Q: What is the target?

A: It is a bacterial protein, biphenyl 2,3-dioxygenase, possibly just one domain of it. The binder is an antibody Fv with a heavy chain (HC) and a light chain (LC), each numbered sequentially.

Q: Here are the starting sequences.

Target: MGFVKVGTVDQAPPGTAKVYEVEGKSIAVCNVGGKFYAIDDACTHDGGSLDQGELDGFEIECPRHAARFDVRSGEVTAPPADDPVTTFNVRVQGNDIELEV

Binder: VH: EVQLQESGPSLVKPSQTLSLTCSVTGDSITNGPWSWIRKFPGNKLEYMGYIVNQGNTDYHPSLKSRISITRDTSKNQYYLQLNSVTTEDTATYYCARLFSPYWGQGTSVTVSS VL: DIVLTQSPATLSVTPGDSVSLSCRASQSVSKHLHWYQQKSHESPRLLIKYASELLSGIPSRFSGSGSGTDFTLSINSVETEDFGMYFCQQDRTDPLTFGGGTKLEIK

In silico complex, binder last:
């Protein structure tokens, strides 16, 4: 099992996303109503940092050109992106956020 | 084209466990979320729960103590298990990919002694 | 849980009529409201996502509007194939919920 601690739950309060660097990857951890979802932080349109965008329900919006992605699937939900983002396994152990890459 | 097909028993006795399989073709089961929905007599739809790409599940609160949704990526299938059924669980059960046109045809399940 | 209240429960119309179906949410769902059609003996079919985005292949006589708590599905000039059940569904917040449905039937 390859889960590694990247941060703590207080760093990503509900309705927010926080990027973590782990094993050479930038991974956005999104908190939707106390549940955590992890996706590649790079927007597939132009590489914009998704953790800097707005999280609205399960949609995260790239701050550059407003492409949107569903954090549960990585699927594009609004243009200009047309490829999904990669999703990653995430769990909470006590107060710790852990990712498996 | 993504296709979903439900399979399982059409009749289950009260207190037993209902087990259904959704077989997916045309896409990987890792490209969800994948859900179970049921339609009661009287045309009421209930969203039972789903499994997301990250493997997490979310269940309707009224079902949380007796529902399980799991997947097997090697078979490209996902499953519904509903424990301790009663006649109120009689419904048509659908598997579906969230926010897409991809739904199974539905399978009618009757809970009766 | 977010309760979605659809009205009317039944709408009886003649082909060619234009209709509006209402969905009201118990709290804001932003634009995370979707519309499904279910004809007799068929699975539900997604018509509109995110309040107003018509899916490919759905006739342009269907349209959706609204945000927050008040949403409308409109059918301009109902055709005979449009009769059936219509459901709204929200995915702003878990658990995901459906409205009780509106039956569109021939008068």

Where is the site?

A: It spans strand residues of the target, including Lys35, Asp56, Glu59 and Asp70, and loop residues, including Phe58, Arg72, Ser73, Thr77 and Thr87 to Asn89. Every structure here, and every gain, loss or tie, is computed rather than measured.

Q: How does the mutant HC N53D/LC E53I fare?

A: Predicted binding is reduced, and no reliable pose emerges. HC Asn53 in CDR-H2 originally hydrogen-bonds to the backbone of target Arg72 and Ser73, whereas LC Glu53 in CDR-L2 only grazes target Thr77. This pairing cannot separate their effects.

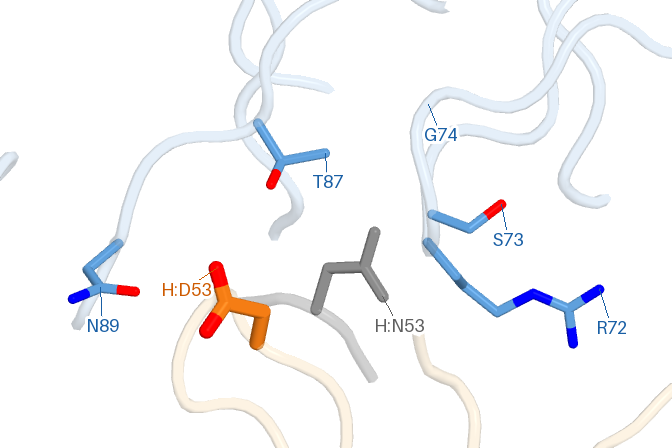
HC N53D near target Arg72, Ser73 and Thr87, with the old side chain gray, the new one orange and target residues blue. In every panel, a dashed line is a polar contact in that particular model; the text goes by what most predictions agree on, which may be fewer bonds.

Q: What about HC G32R in CDR-H1?

A: It comes out far behind in the prediction. Gly32 lightly brushes target Ser73, and with arginine the complex cannot be modelled with confidence. There may be no room for a long side chain.

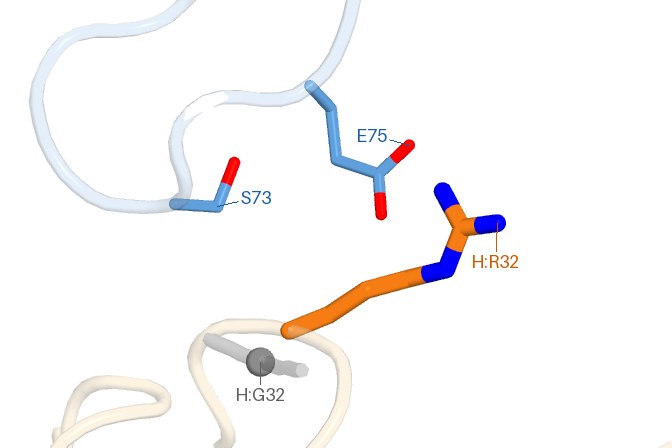
HC G32R beside target Ser73 and Glu75.

Q: And HC D58E in CDR-H2?

A: This substitution is expected to enhance affinity. Glutamate keeps the salt bridge to target Lys35 and also packs against it, probably helped by its extra methylene. The mutant becomes the best design so far.

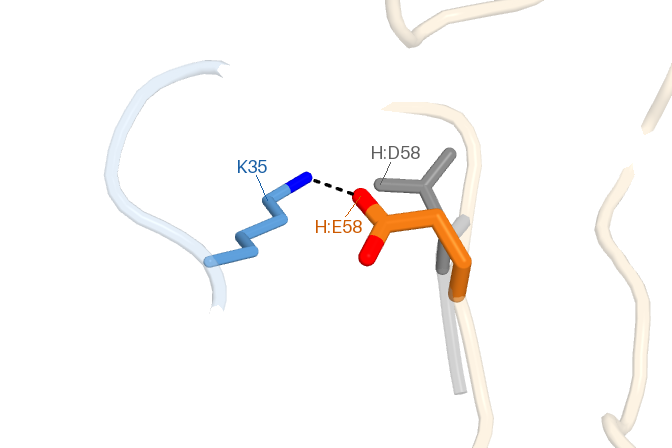
HC D58E with target Lys35.

Q: What does LC H32E do in CDR-L1?

A: Predicted binding is sharply reduced. His32 hydrogen-bonds to the side chain and backbone of target Asp56 and lies against Glu59. Glutamate leaves the pose uncertain, plausibly because those two acids repel it.

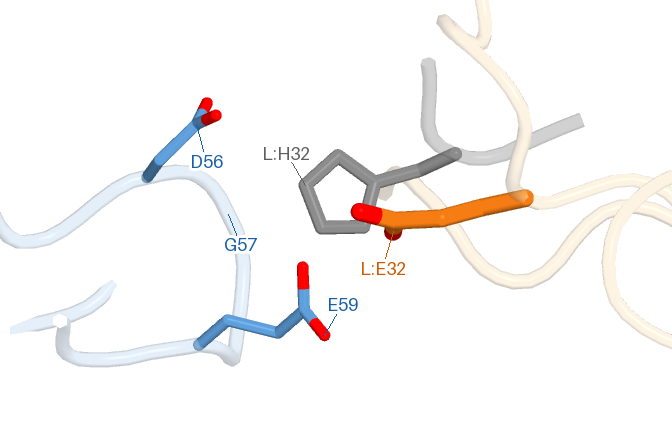
LC H32E near target Asp56 and Glu59.

Q: How about LC Y50H in CDR-L2?

A: It is expected to reduce affinity greatly. Tyr50 rests on target Glu59 and Thr77, while histidine yields no dependable pose. The smaller, more polar ring may cover this patch poorly.

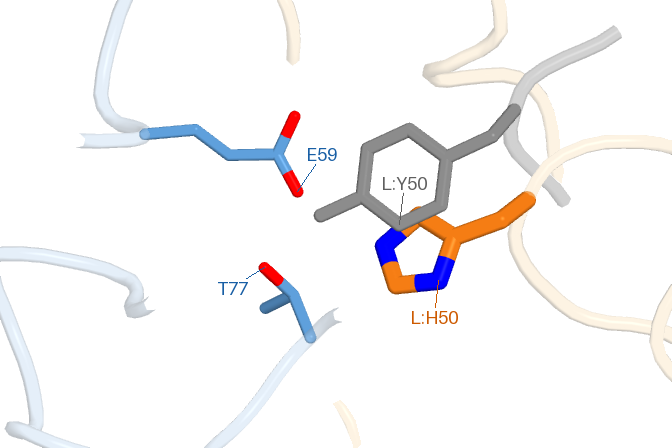
LC Y50H near target Glu59 and Thr77.

Q: What happens with HC F99E in CDR-H3?

A: It comes out behind in the prediction. Phe99 only skims target Arg72, and glutamate makes no lasting target contact, so no salt bridge compensates for the lost ring. Phenylalanine might support the loop itself.

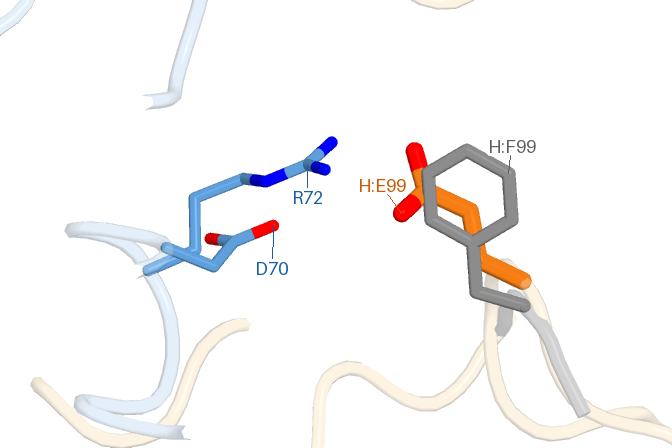
HC F99E near target Asp70 and Arg72.

Q: And HC P33L in CDR-H1?

A: Predicted binding is greatly improved. In the best design so far, proline packs against target Arg72; leucine reaches Ser73 as well. HC Gln54 also gains hydrogen bonds to the side chain and backbone of target Thr87, suggesting that the larger nonpolar residue helps seat the neighboring loop. Leu33 is carried forward.

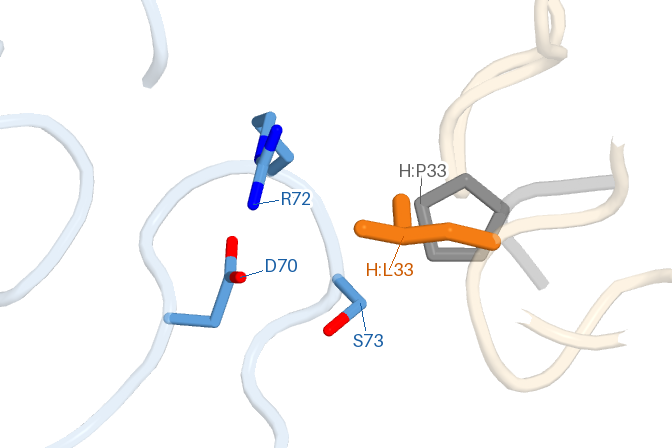
HC P33L with target Asp70, Arg72 and Ser73.

Q: What does HC E58D do on that background?

A: The reversal is expected to reduce affinity. The salt bridge to target Lys35 survives, but the packing against it goes. HC Tyr50 loses a hydrogen bond to target Arg72, and HC Val52 and Gln54 lose packing on target Arg72 and Thr87, respectively. Length seems to matter as well as charge, and Glu58 stays.

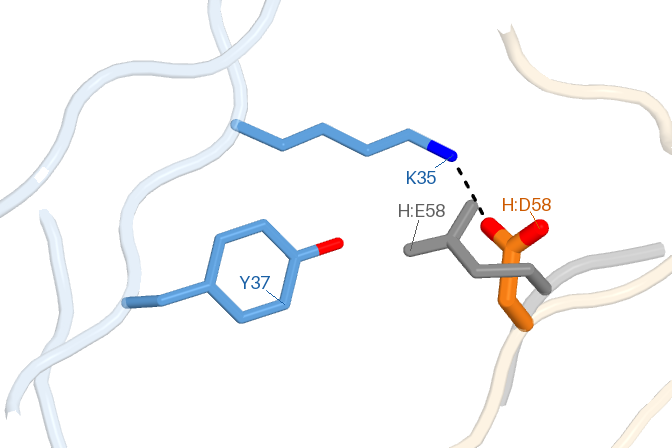
HC E58D near target Lys35 and Tyr37.

Q: What about LC T93S in CDR-L3?

A: Predicted binding is essentially unchanged. Both residues make only glancing contact with target Phe58, so the methyl group apparently adds little. Threonine is retained.

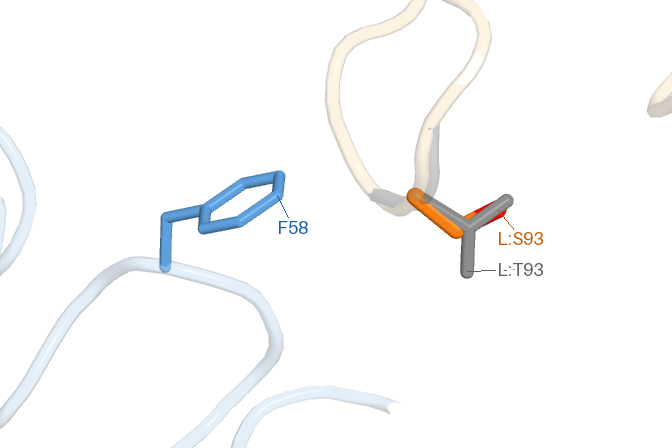
LC T93S beside target Phe58.

Q: How does HC L33I/LC Y50W compare?

A: It comes out ahead in the prediction and becomes the best design so far. HC Ile33 keeps target Arg72 but lets go of Ser73, and LC Trp50 keeps target Thr77 but not Glu59. HC Gln54 also stops packing on target Thr87. These contacts do not explain the gain, and neither substitution can be credited alone.

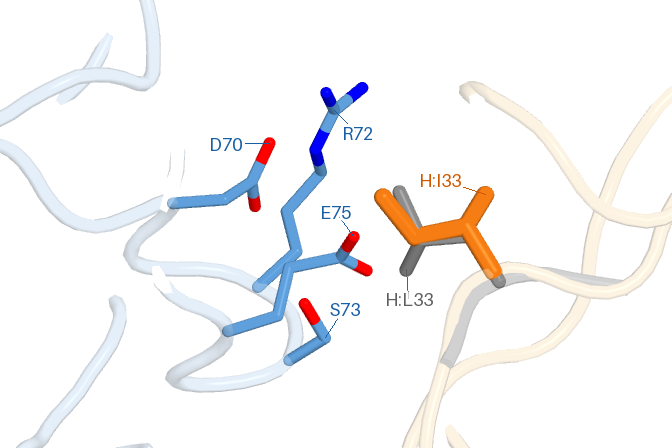
HC L33I near target Arg72 and Ser73.

Q: And HC Q54L/LC W50L?

A: Predicted binding is greatly reduced. In CDR-H2, Leu54 lies against target Thr87, Phe88 and Asn89 but cannot form glutamine's hydrogen bonds to Thr87. LC Leu50 gives up tryptophan's packing on target Thr77 and merely grazes Glu59 and Arg68. HC Asn53 and LC Asp94 lose packing too. Either substitution, or both, could be responsible.

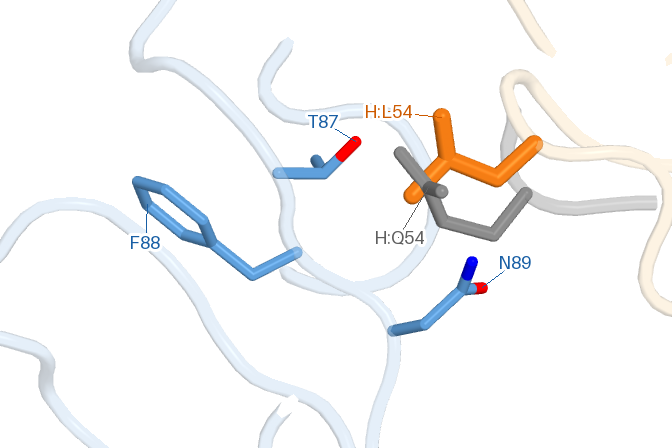
HC Q54L with target Thr87, Phe88 and Asn89.

Q: What about HC Q54N/L98E?

A: This pair falls far behind in the prediction. The shorter Asn54 hydrogen-bonds to target Asn89 instead of Thr87 and loses Phe88, while HC Asn53 stops packing on Thr87. In CDR-H3, Leu98 just brushes target Arg72, and glutamate finds no steady partner. Shorter reach and an unpaired charge are both possible causes.

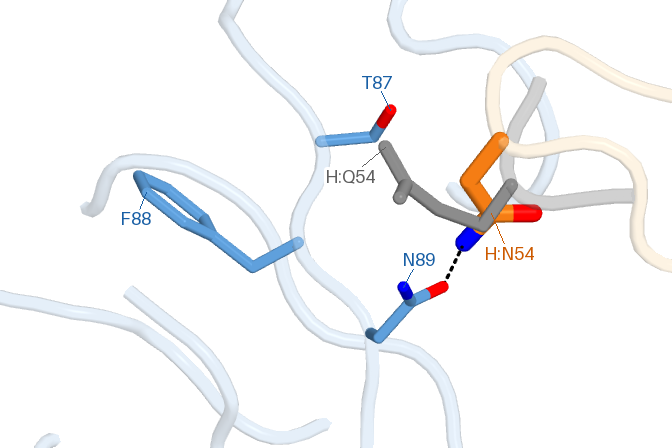
HC Q54N with target Thr87, Phe88 and Asn89.

Q: What is the effect of HC Y50E in CDR-H2?

A: It is expected to reduce affinity severely. Tyr50 both packs against and hydrogen-bonds to target Arg72, and with glutamate the placement of the binder becomes uncertain. An opposite charge apparently cannot replace the ring and its hydroxyl.

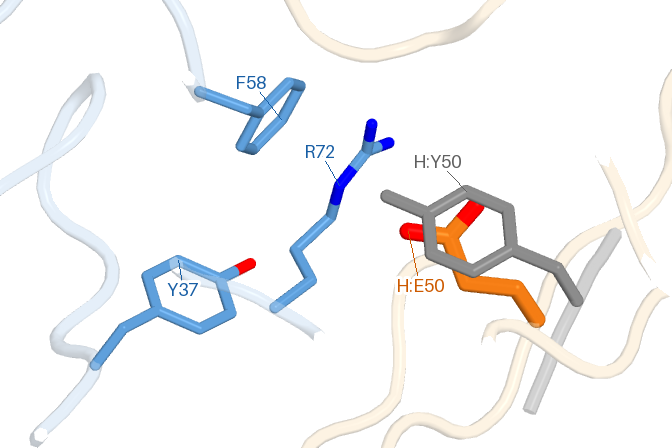
HC Y50E near target Tyr37, Phe58 and Arg72.

Q: How does HC N53D fare by itself?

A: Predicted binding is reduced. Aspartate keeps the packing on target Ser73 and Thr87 and the hydrogen bond to Thr87, but trades the bond to Ser73's backbone for a backbone-to-backbone one with Arg72. Even with HC Gln54 packing on Thr87 again, the loss of asparagine's side-chain donor or the added charge may cost more.

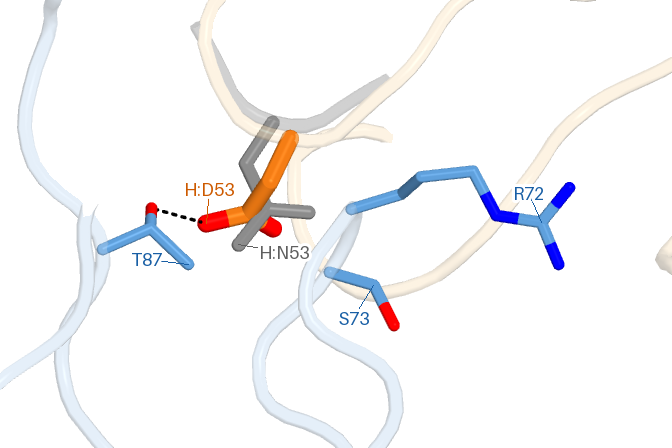
HC N53D with target Arg72, Ser73 and Thr87.

Q: And HC E58D/LC W50Y?

A: Restoring these starting residues comes out behind in the prediction. HC Asp58 still pairs with target Lys35, and LC Tyr50 touches target Glu59 as well as Thr77. However, HC Tyr50 and Gln54 each lose a hydrogen bond, to target Arg72 and Thr87 respectively. Since E58D alone was unfavorable earlier, this does not establish that tryptophan beats tyrosine.

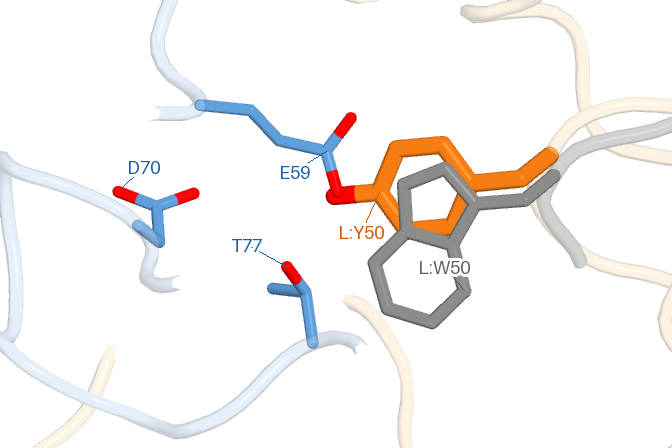
LC W50Y near target Glu59 and Thr77.

Q: What does HC N53Q/LC H32R do?

A: Predicted binding is much reduced. LC Arg32 forms salt bridges with target Glu59 and Asp70, but loses histidine's hydrogen bonds to Asp56 and approaches the like charge of Arg72. HC Gln53 loses the bond to target Ser73's backbone, and HC Gln54 shifts its hydrogen bonds from target Thr87 to the backbone of Ala38 and Val71. The new salt bridges seem not to offset this rearrangement, though the blame cannot be divided.

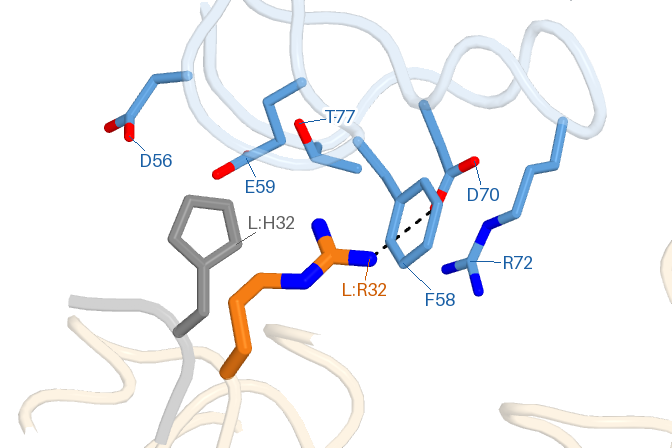
LC H32R among target Asp56, Glu59, Asp70 and Arg72.

Q: What about LC D91M in CDR-L3?

A: The mutant comes out far behind in the prediction, with no trustworthy pose. Asp91 forms a salt bridge with target Arg72 while sitting close to Asp70. That bridge probably matters more than any relief from having two acids close together.

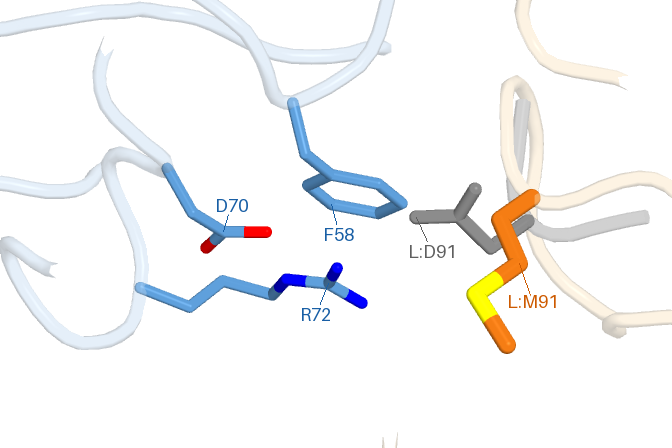
LC D91M near target Phe58, Asp70 and Arg72.

Q: And LC D91R?

A: It is expected to reduce affinity drastically, again without a reliable pose. Arginine could in principle pair with target Asp70, but it removes the bridge to Arg72 and puts a bulky positive group beside it. Both replacements suggest a need for the small acid.

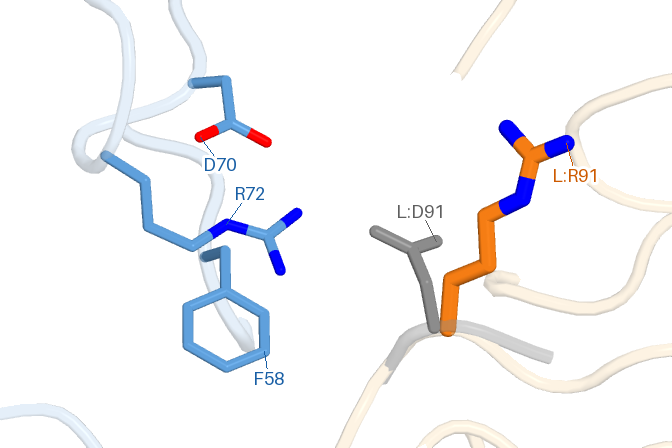
LC D91R near target Phe58, Asp70 and Arg72.

Q: Which design is best overall?

A: It is the one carrying HC P33I/D58E and LC Y50W. Its predicted binding is greatly improved over the start, and its interface is modelled with confidence.

Final sequence: VH: EVQLQESGPSLVKPSQTLSLTCSVTGDSITNGIWSWIRKFPGNKLEYMGYIVNQGNTEYHPSLKSRISITRDTSKNQYYLQLNSVTTEDTATYYCARLFSPYWGQGTSVTVSS VL: DIVLTQSPATLSVTPGDSVSLSCRASQSVSKHLHWYQQKSHESPRLLIKWASELLSGIPSRFSGSGSGTDFTLSINSVETEDFGMYFCQQDRTDPLTFGGGTKLEIK

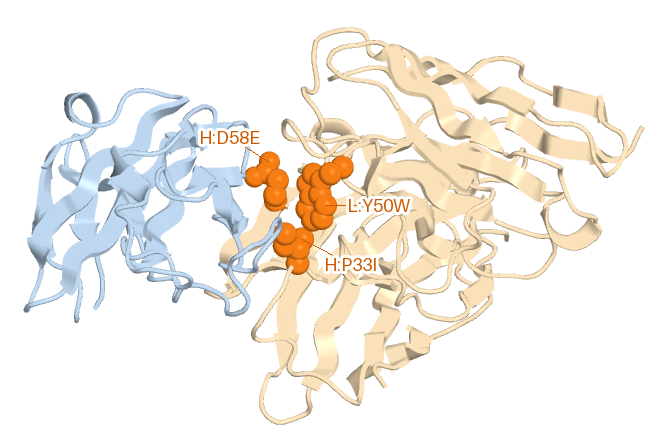
The final complex, with the target pale blue, the binder pale orange and side chains that differ from the start as orange spheres.

Q: What does this target want from a binder?

A: The predictions favor surrounding target Arg72 with a branched nonpolar residue at HC 33, tyrosine at HC 50 and aspartate at LC 91. They favor glutamate over aspartate at HC 58, facing target Lys35, and histidine at LC 32, bonding to target Asp56. Target Ser73 and Thr87 suit the neutral amides of HC Asn53 and Gln54, while target Thr77 suits a large aromatic ring at LC 50. The evidence for Gln54 comes only from paired substitutions.

They disfavor a bulky residue at HC 32, smaller side chains at LC 50, and new acids at HC 50, 53 or 99 or at LC 32. Above all, they discourage giving up existing packing and hydrogen bonds merely to place an opposite charge near a charged target residue.